# Substitutions in an antibody Fv against a TetR-family protein

Our target is the transcriptional regulator TetR C-terminal Firmicutes type domain-containing protein from Lacrimispora sp.

Target sequence: MNTLSDIFDEEYTKIMGTLDDDMNSFDKLIETSRHLFRFIEESVPVELLSILYSSQIVKKGKKHLLDQQRVYYKVLQQIISEGQSRNQIKNDKSFWELSKIYAMQERAVLYDWCICEGNYPLSSYGIDLLEMFLKDIKID

Starting Fv, numbered sequentially along each chain: VH: QVQLQQSGAELMKPGASVKISCKATGYTSSNLFIEWVKQRPGHGLEWIGEILIKIGFINYNEKFKGKATFTADTSSNTAYMQLSSLTSEDSAVYYCARGYGDDDDDDGYWGQGTSVTVSS VL: DIKMTQSPSSMYASLGERVTITCKASQDMEDYISWFQQKPGKSPKTLIYREDELFDGVPSRFSGSGSGQDYSLTISSLEYEDMGIYYCLQDVQILETFGSGTKLEIK

Here is the predicted structure of the unmutated complex.
């Protein structure tokens, strides 16, 4: 079960090499998501993403989609931890709790996009939704 | 057959730097994290950090930031750890290990260890 | 910042005995625990990963169990080759933490 999720993890790591180290950590999270969403809307059939989610929902036991050892989760944890240490992301939850919350909201937008049959621009409208859901973790 | 081959033992003077290599062979392409672990004589295992060889994504244990520096060579699947400003506290066996990836067949292998001895 | 308490620090057991080694964490590890065996002068060897999954080539007498903050490694019937030091590792967060180790000796 190392197919589509592995591709997403690779795309997540590609963008990390291009982002400015001094960039605000919340903005870094959003730009990382924008890169992934752009890749998905350009390169991933909606039906394939829908199959990924349905197969993971019905699977019993340990689920790769939620595996904390994936590069995806390690990237989220690193960015969030850095943001908390730089006083850019709130400290009222741990960085690993916030990484799960962030990933859940990303999946929620992607799930909605699947339900809508891909009929909105994911990397623009989808990112606007994600930012709206998550802006409360940002420190202004 | 997955193998992690580390460079040989090092005898070093205080204040010097040393670079240890870990070459991974015998596996197919995947997300290859290499974990670095320290073990002083008579002590347990201590995690130093990890590197994803493919793109150089790095996590350091905060305790080792400034002491350890990771690099990698993707063409040879080799990870490197440099230890700077050596003191007697850096005398230890240093292990690399195959860490996290989506291919469970490759997880869990350890290198043979590299002994670093810092003497005055 | 997960702290690991491994116990016991050392123990003696007889051949054929059931041996249990425990690790407690300061926070929920969500089953992201691994167990290692190290013999003198040798590299560690992975026994168990992801709480209860046996690494290739590890005898079935080894098993992992637990949940939340409390995890155990069990050897169902101790053999001479099982002497060594056992370590747990948590990797639920990007900062990984080893337990302090358990030295297992045979009476």
């Amino acid at each position: 079960m190392n197919t589509l999720s592995d591709i997403f993890d690779e795309e997540y790591t590609k963008i990390m090499g291009t982002l400015d180290d001094d960039m605000n950590s919340f903005d870094k999270l959003i730009e990382t998501s924008r890169h992934l969403f752009r890749f998905i809307e350009e390169s991933v059939p909606v039906e394939l993403l829908s199959i990924l989610y349905s197969s993971q929902i019905v699977k019993k036991g340990k689920k790769h989609l939620l595996d904390q050892q994936r590069v995806y989760y390690k990237v989220l944890q690193q960015i969030i931890s850095e943001g908390q240490s730089r006083n850019q992301i709130k400290n009222d939850k741990s960085f690993w709790e916030l990484s799960k919350i962030y990933a859940m909201q990303e999946r929620a937008v992607l799930y909605d996009w699947c339900i809508c049959e891909g009929n909105y621009p994911l990397s623009s409208y989808g990112i606007d939704l994600l930012e709206m859901f998550l802006k409360d973790i940002k420190i202004d | 057959q997955v193998q992690l081959q580390q460079s040989g033992a090092e005898l070093m003077k205080p204040g010097a730097s040393v670079k240890i290599s870990c070459k991974a062979t015998g596996y197919t392409s995947s997300n290859l994290f290499i974990e670095w672990v320290k073990q002083r004589p008579g002590h347990g295992l201590e995690w130093i950090g990890e590197i994803l060889i493919k793109i150089g994504f790095i996590n350091y244990n905060e305790k080792f930031k400034g002491k350890a520096t990771f690099t990698a060579d993707t063409s040879s699947n080799t990870a490197y750890m440099q230890l700077s400003s050596l003191t007697s506290e850096d005398s230890a066996v240093y292990y690399c290990a195959r860490g996290y990836g989506d291919d469970d067949d490759d997880d869990g292998y350890w290198g043979q260890g590299t002994s670093v001895t810092v003497s005055s | 910042d997960i702290k690991m308490t491994q116990s016991p620090s050392s123990m003696y057991a007889s051949l054929g005995e059931r041996v249990t080694i425990t690790c407690k964490a300061s926070q929920d590890m969500e089953d992201y625990i691994s167990w290692f065996q190290q013999k003198p002068g040798k590299s560690p060897k992975t026994l168990i990963y992801r709480e209860d999954e046996l690494f290739d080539g590890v005898p079935s007498r080894f098993s992992g169990s637990g949940s939340g903050q409390d995890y155990s490694l069990t050897i169902s019937s101790l053999e001479y080759e099982d002497m060594g030091i056992y370590y747990c590792l948590q990797d639920v967060q990007i900062l990984e933490t080893f337990g302090s180790g358990t030295k297992l000796e045979i009476k």

Every structure and binding effect here comes from a prediction, not a laboratory measurement.

## VL Gln27→Ser + VL Tyr32→Thr + VL Glu96→Arg

We begin in the light chain. VL Gln27 rests on target Trp96, VL Tyr32 lies along the target's Asp67–Gln69 loop and hydrogen-bonds to it, and VL Glu96 grazes target Lys74. With these substitutions in place, the Fv is predicted to bind far worse. No reliable pose emerges, so we cannot inspect new contacts or apportion blame. The starting design remains the current lead.

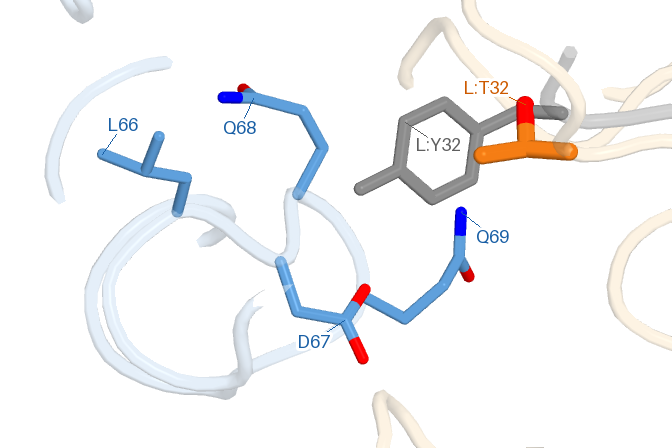
VL Tyr32→Thr beside target Leu66 through Gln69, with the old side chain gray, the new one orange and the target's residues blue. In every panel, a dashed line is a polar contact in that particular model; the text follows the consensus of the predictions, so the two can differ.

## VH Asp102→Ser

VH Asp102, in CDR-H3, hydrogen-bonds to target His64 but also presses against target Asp6, another negative charge. If it becomes serine, the complex is expected to form about as readily. The serine makes no lasting contact, so perhaps relief from repulsion offsets the lost interactions. We keep the current lead.

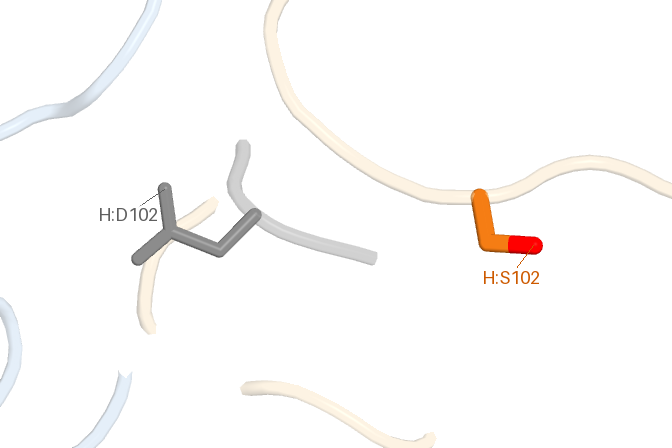
VH Asp102→Ser, with the old binder laid onto the new pose and no target residue near enough to draw.

## VH Phe33→Gln + VH Phe57→Ser + VL Asp91→Trp

VH Phe33 covers target Val71 and Lys74, while VH Phe57 covers target Lys74, Val75 and Gln78. VL Asp91 hydrogen-bonds to target Gln69. This mutant is expected to bind less tightly, and we set it aside.

VH Gln33 and Ser57 hydrogen-bond to target Gln69 and Gln78, respectively, and VL Trp91 leans on target Gln69. But the pose shifts, and VH Ile58 and Asn59 lose their bonds to target Gln78. Polar groups may be poor replacements for rings on this partly hydrophobic helix, though the bulky tryptophan could also contribute.

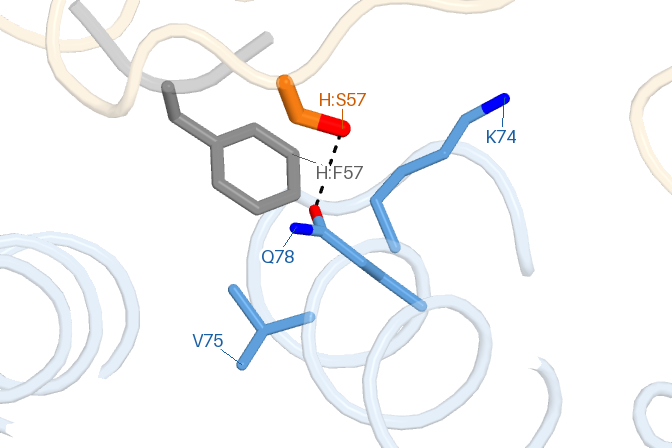
VH Phe57→Ser beside target Lys74, Val75 and Gln78.

## VL Asp28→Gly

VL Asp28, in CDR-L1, only brushes target Trp96. Our model estimates that glycine leaves binding about the same. It brushes the same residue, suggesting that the acidic side chain contributes little. The current lead stands.

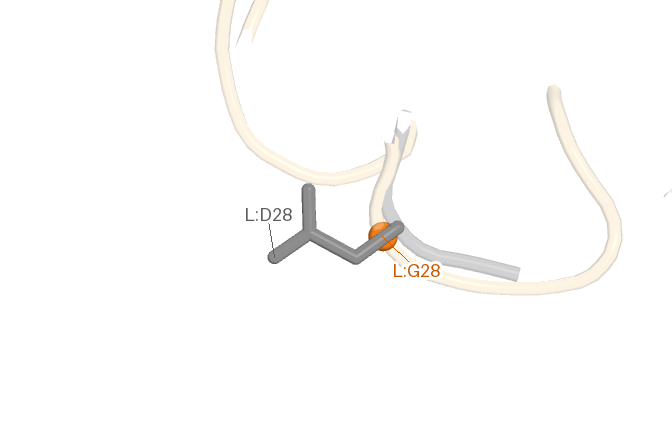
VL Asp28→Gly, with no target residue near enough to draw.

## VL Gln93→Pro

VL Gln93, in CDR-L3, sits against the target's aromatic pair, Phe95 and Trp96. Predicted affinity with proline turns out much higher, and this mutant becomes the current lead.

Proline touches the same pair, and nearby residues gain contacts: VL Glu30 hydrogen-bonds to target Gln68 and meets target Trp96, while VL Val92 reaches target Gln68. A nonpolar side chain probably suits these aromatic rings better than an amide does.

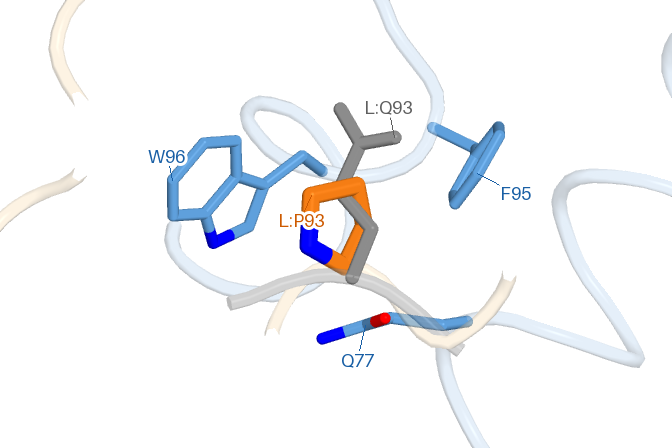
VL Gln93→Pro beside target Gln77, Phe95 and Trp96.

## VH Asn31→Thr + VH Tyr100→Glu + VH Asp102→Ser

In the current lead, these three VH residues touch target Val71, Gln69 and Asp6, respectively. With the substitutions in place, the modelled Fv binds about equally well. Each position keeps its partner, and VH Ser102 now hydrogen-bonds to target Asp6, while VH Glu100 brings negative charge near target Asp67. These effects may cancel, or each may be small. None is carried forward.

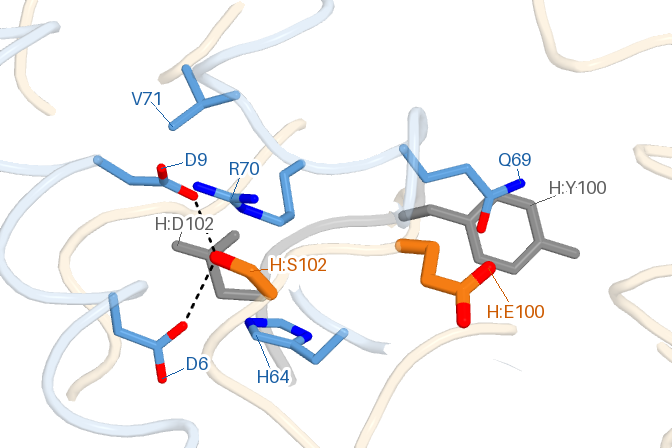
VH Tyr100→Glu + VH Asp102→Ser among target residues including Asp6, His64 and Gln69.

## VH Ile55→Tyr + VL Tyr32→Arg + VL Val92→Ser

VH Ile55 touches target Thr13. VL Tyr32 and Val92 both lie against target Gln68 and Gln69, and the valine also meets target Trp96. If we make these substitutions, the complex is predicted to form far less readily.

In a shifted pose, VH Tyr55 touches target Glu10 and Thr13, VL Arg32 moves to target Trp96, and VL Ser92 sits by the aromatic pair. VL Arg50 loses its salt bridge to target Asp67. A loosened grip on the target's Asp67–Gln69 loop is a likely cause. We retain the current lead.

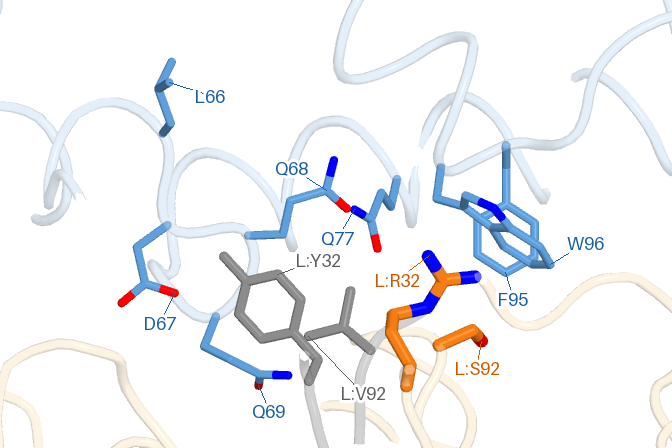
VL Tyr32→Arg + VL Val92→Ser with target Leu66 through Gln69, Gln77, Phe95 and Trp96.

## VL Tyr32→Ala

Now VL Tyr32 changes alone. Besides lying against target Gln68 and Gln69, it hydrogen-bonds to that Gln68's backbone. With alanine, the Fv is expected to bind far less tightly, and no dependable pose appears. Here we can assign the loss to one position: a methyl group presumably replaces neither the ring's surface nor its hydrogen bonding. Tyrosine stays.

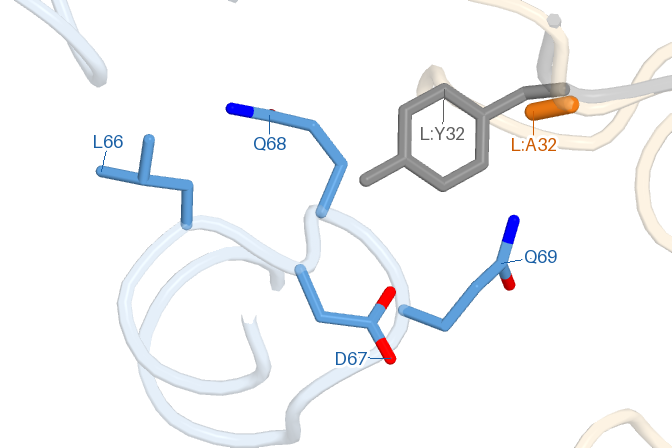
VL Tyr32→Ala beside target Leu66, Asp67, Gln68 and Gln69.

## VH Glu50→Lys + VH Tyr100→Leu + VL Arg50→Trp

VH Glu50 forms a salt bridge with target Lys74, and VH Tyr100 touches target Gln69. VL Arg50 pairs with target Asp67 and contacts target Lys62. Our model estimates that this combination greatly diminishes binding, so we drop it.

VH Lys50 now faces the like charge of target Lys74, and VH Leu100 scarcely reaches target Gln69. VL Trp50 keeps both neighbors but cannot form a salt bridge. Lost charge pairing is a plausible explanation, although no substitution is isolated.

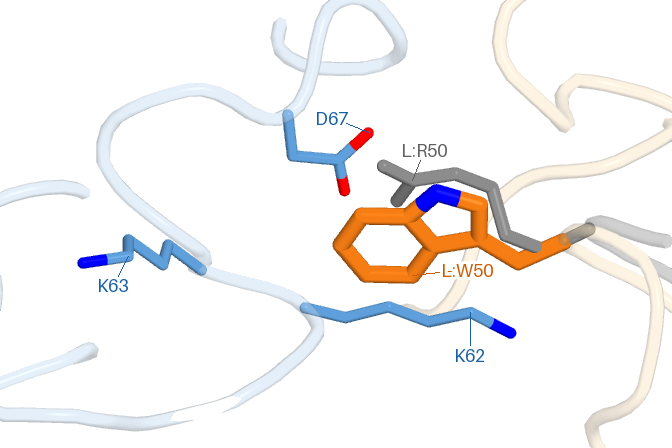
VL Arg50→Trp beside target Lys62, Lys63 and Asp67.

## VH Asn31→Lys

VH Asn31, in CDR-H1, rests on target Val71. Computed affinity with lysine turns out essentially unchanged. The lysine trades that contact for a salt bridge to target Asp6 and a hydrogen bond to its backbone. The cost of ordering and desolvating a flexible, charged side chain may absorb any gain. We keep asparagine.

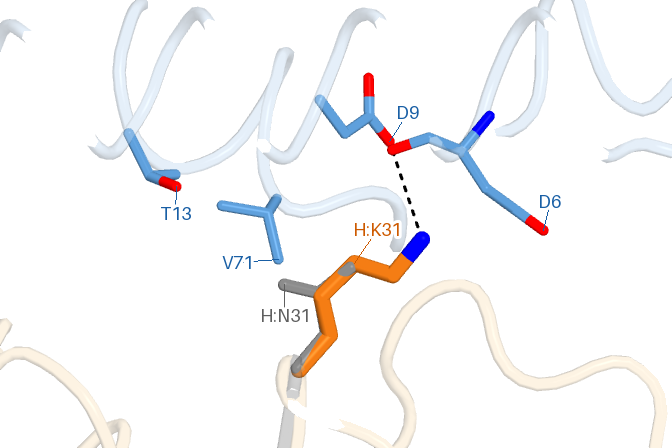
VH Asn31→Lys with target Asp6, Asp9, Thr13 and Val71.

## VL Pro93→Ile

VL Pro93 sits on target Phe95 and Trp96. With isoleucine in place, the Fv is predicted to bind about the same. Isoleucine contacts both rings too, which suggests that nonpolar character matters more here than proline's constrained backbone. The current lead keeps proline.

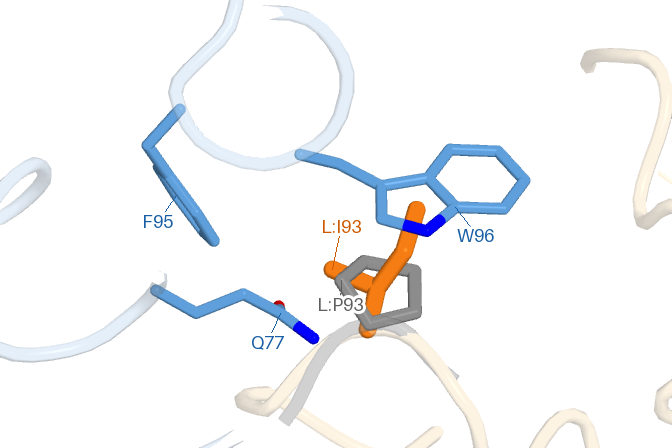
VL Pro93→Ile beside target Gln77, Phe95 and Trp96.

## VH Asp102→Ser + VH Asp103→Ser + VL Pro93→Gln

VH Asp102 touches target Asp6, VH Asp103 has no stable partner, and VL Pro93 covers the target's aromatic pair. If all three change, the complex is expected to form less readily.

The serines only skim the target. VL Gln93 contacts target Trp96 but not Phe95, and VL Glu30 loses its bond to target Gln68. Restoring glutamine is the likeliest cause, given the earlier single substitution there, though the serines may contribute. The current lead is unchanged.

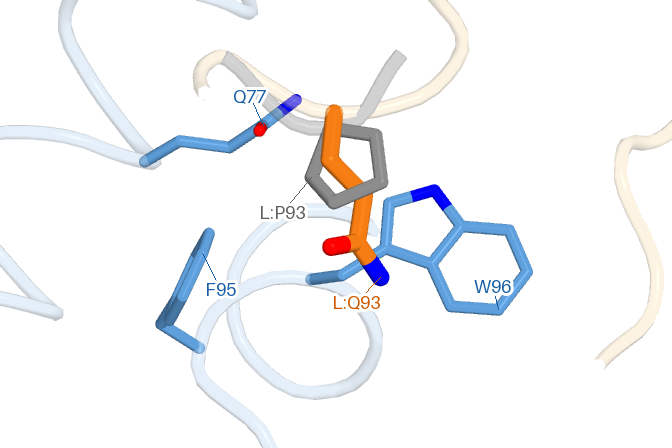
VL Pro93→Gln beside target Gln77, Phe95 and Trp96.

## VH Asp102→Asn + VL Tyr32→Ala + VL Arg50→Tyr

VH Asp102 meets target Asp6, VL Tyr32 holds target Gln68 and Gln69, and VL Arg50 spans target Lys62 and Asp67. This mutant is expected to bind far less tightly, and we leave it behind.

The pose moves. VH Asn102 hydrogen-bonds to target His64 and VL Tyr50 to target Asp67, but VL Ala32 finds no steady partner. That alanine is very costly on its own, so it could explain much of the result.

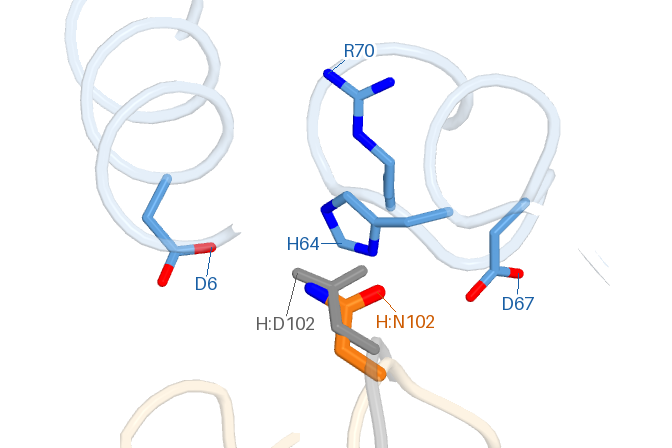
VH Asp102→Asn with target Asp6, His64, Asp67 and Arg70, the old binder laid onto the new pose.

## VH Ser30→Lys + VH Asp102→Ser + VL Glu53→Asp

VH Ser30 hydrogen-bonds to target Glu10, VH Asp102 touches target Asp6, and VL Glu53 forms a salt bridge with target Lys62. Predicted affinity after these substitutions turns out higher, and all three enter the current lead.

VL Asp53 preserves the salt bridge, while VH Lys30 and Ser102 merely graze target Glu10 and Gln69. VH Tyr100 loses its contact with target Gln69. These contacts do not explain the gain. A less negative VH may suit the target's acidic Asp6, Asp9 and Glu10, although VH Asp102→Ser alone makes little difference to the starting design.

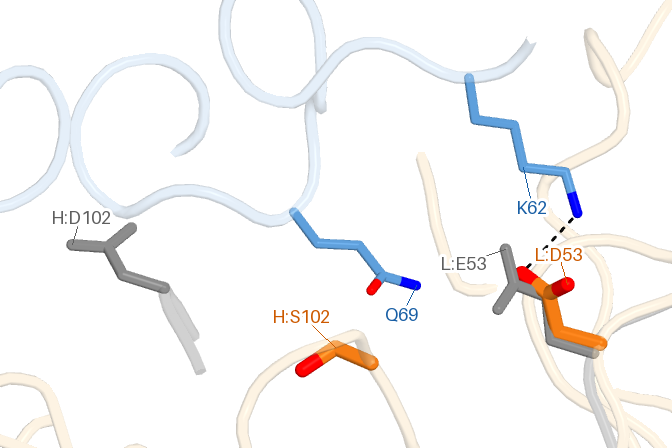
VH Asp102→Ser + VL Glu53→Asp with target Lys62 and Gln69, the old binder laid onto the new pose.

## VH Asp105→Ser

VH Asp105, in CDR-H3, has no persistent target contact. Our model estimates that serine does not appreciably change binding. It finds no partner either, so this position probably lies outside the interface. We keep aspartate.

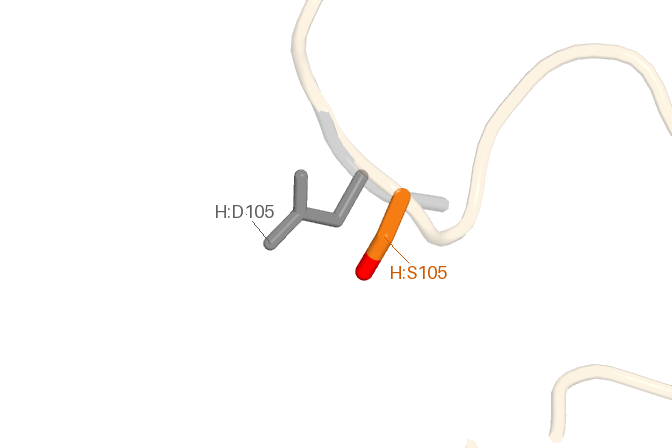
VH Asp105→Ser, with no target residue near enough to draw.

## What this target wants from a binder

The best design carries VH Ser30→Lys + VH Asp102→Ser + VL Glu53→Asp + VL Gln93→Pro. It is predicted to bind far better than the start, with a confidently modelled interface.

Final Fv: VH: QVQLQQSGAELMKPGASVKISCKATGYTSKNLFIEWVKQRPGHGLEWIGEILIKIGFINYNEKFKGKATFTADTSSNTAYMQLSSLTSEDSAVYYCARGYGSDDDDDGYWGQGTSVTVSS VL: DIKMTQSPSSMYASLGERVTITCKASQDMEDYISWFQQKPGKSPKTLIYREDDLFDGVPSRFSGSGSGQDYSLTISSLEYEDMGIYYCLQDVPILETFGSGTKLEIK

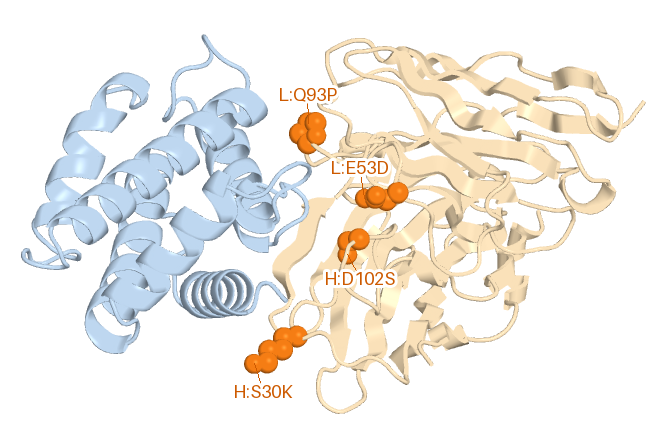
The whole final complex, target pale blue and binder pale orange, with side chains that differ from the start as orange spheres.

The predictions most clearly favor tyrosine at VL 32, against target Gln68 and Gln69, and a nonpolar residue, proline or isoleucine, at VL 93, against target Phe95 and Trp96.

Less directly, they favor aromatic rings at VH 33 and 57 along the target's Val71–Gln78 stretch. They also favor matched charges: VH Glu50 with target Lys74, and VL Arg50 with target Asp67. The final model further pairs VL Asp52 and Asp53 with target Lys62, and VL Glu30 with target Lys100, while VL Ile94 nestles among target Lys74, Gln77, Gln78 and Phe95.

The predictions argue against shrinking VL Tyr32 or returning glutamine to VL 93, and against combinations that strip the VH rings or break the salt bridges to target Lys74 and Asp67. Peripheral positions such as VL 28 and VH 31, 102 and 105 tolerate the single substitutions tried, but a new salt bridge at the edge need not improve predicted binding.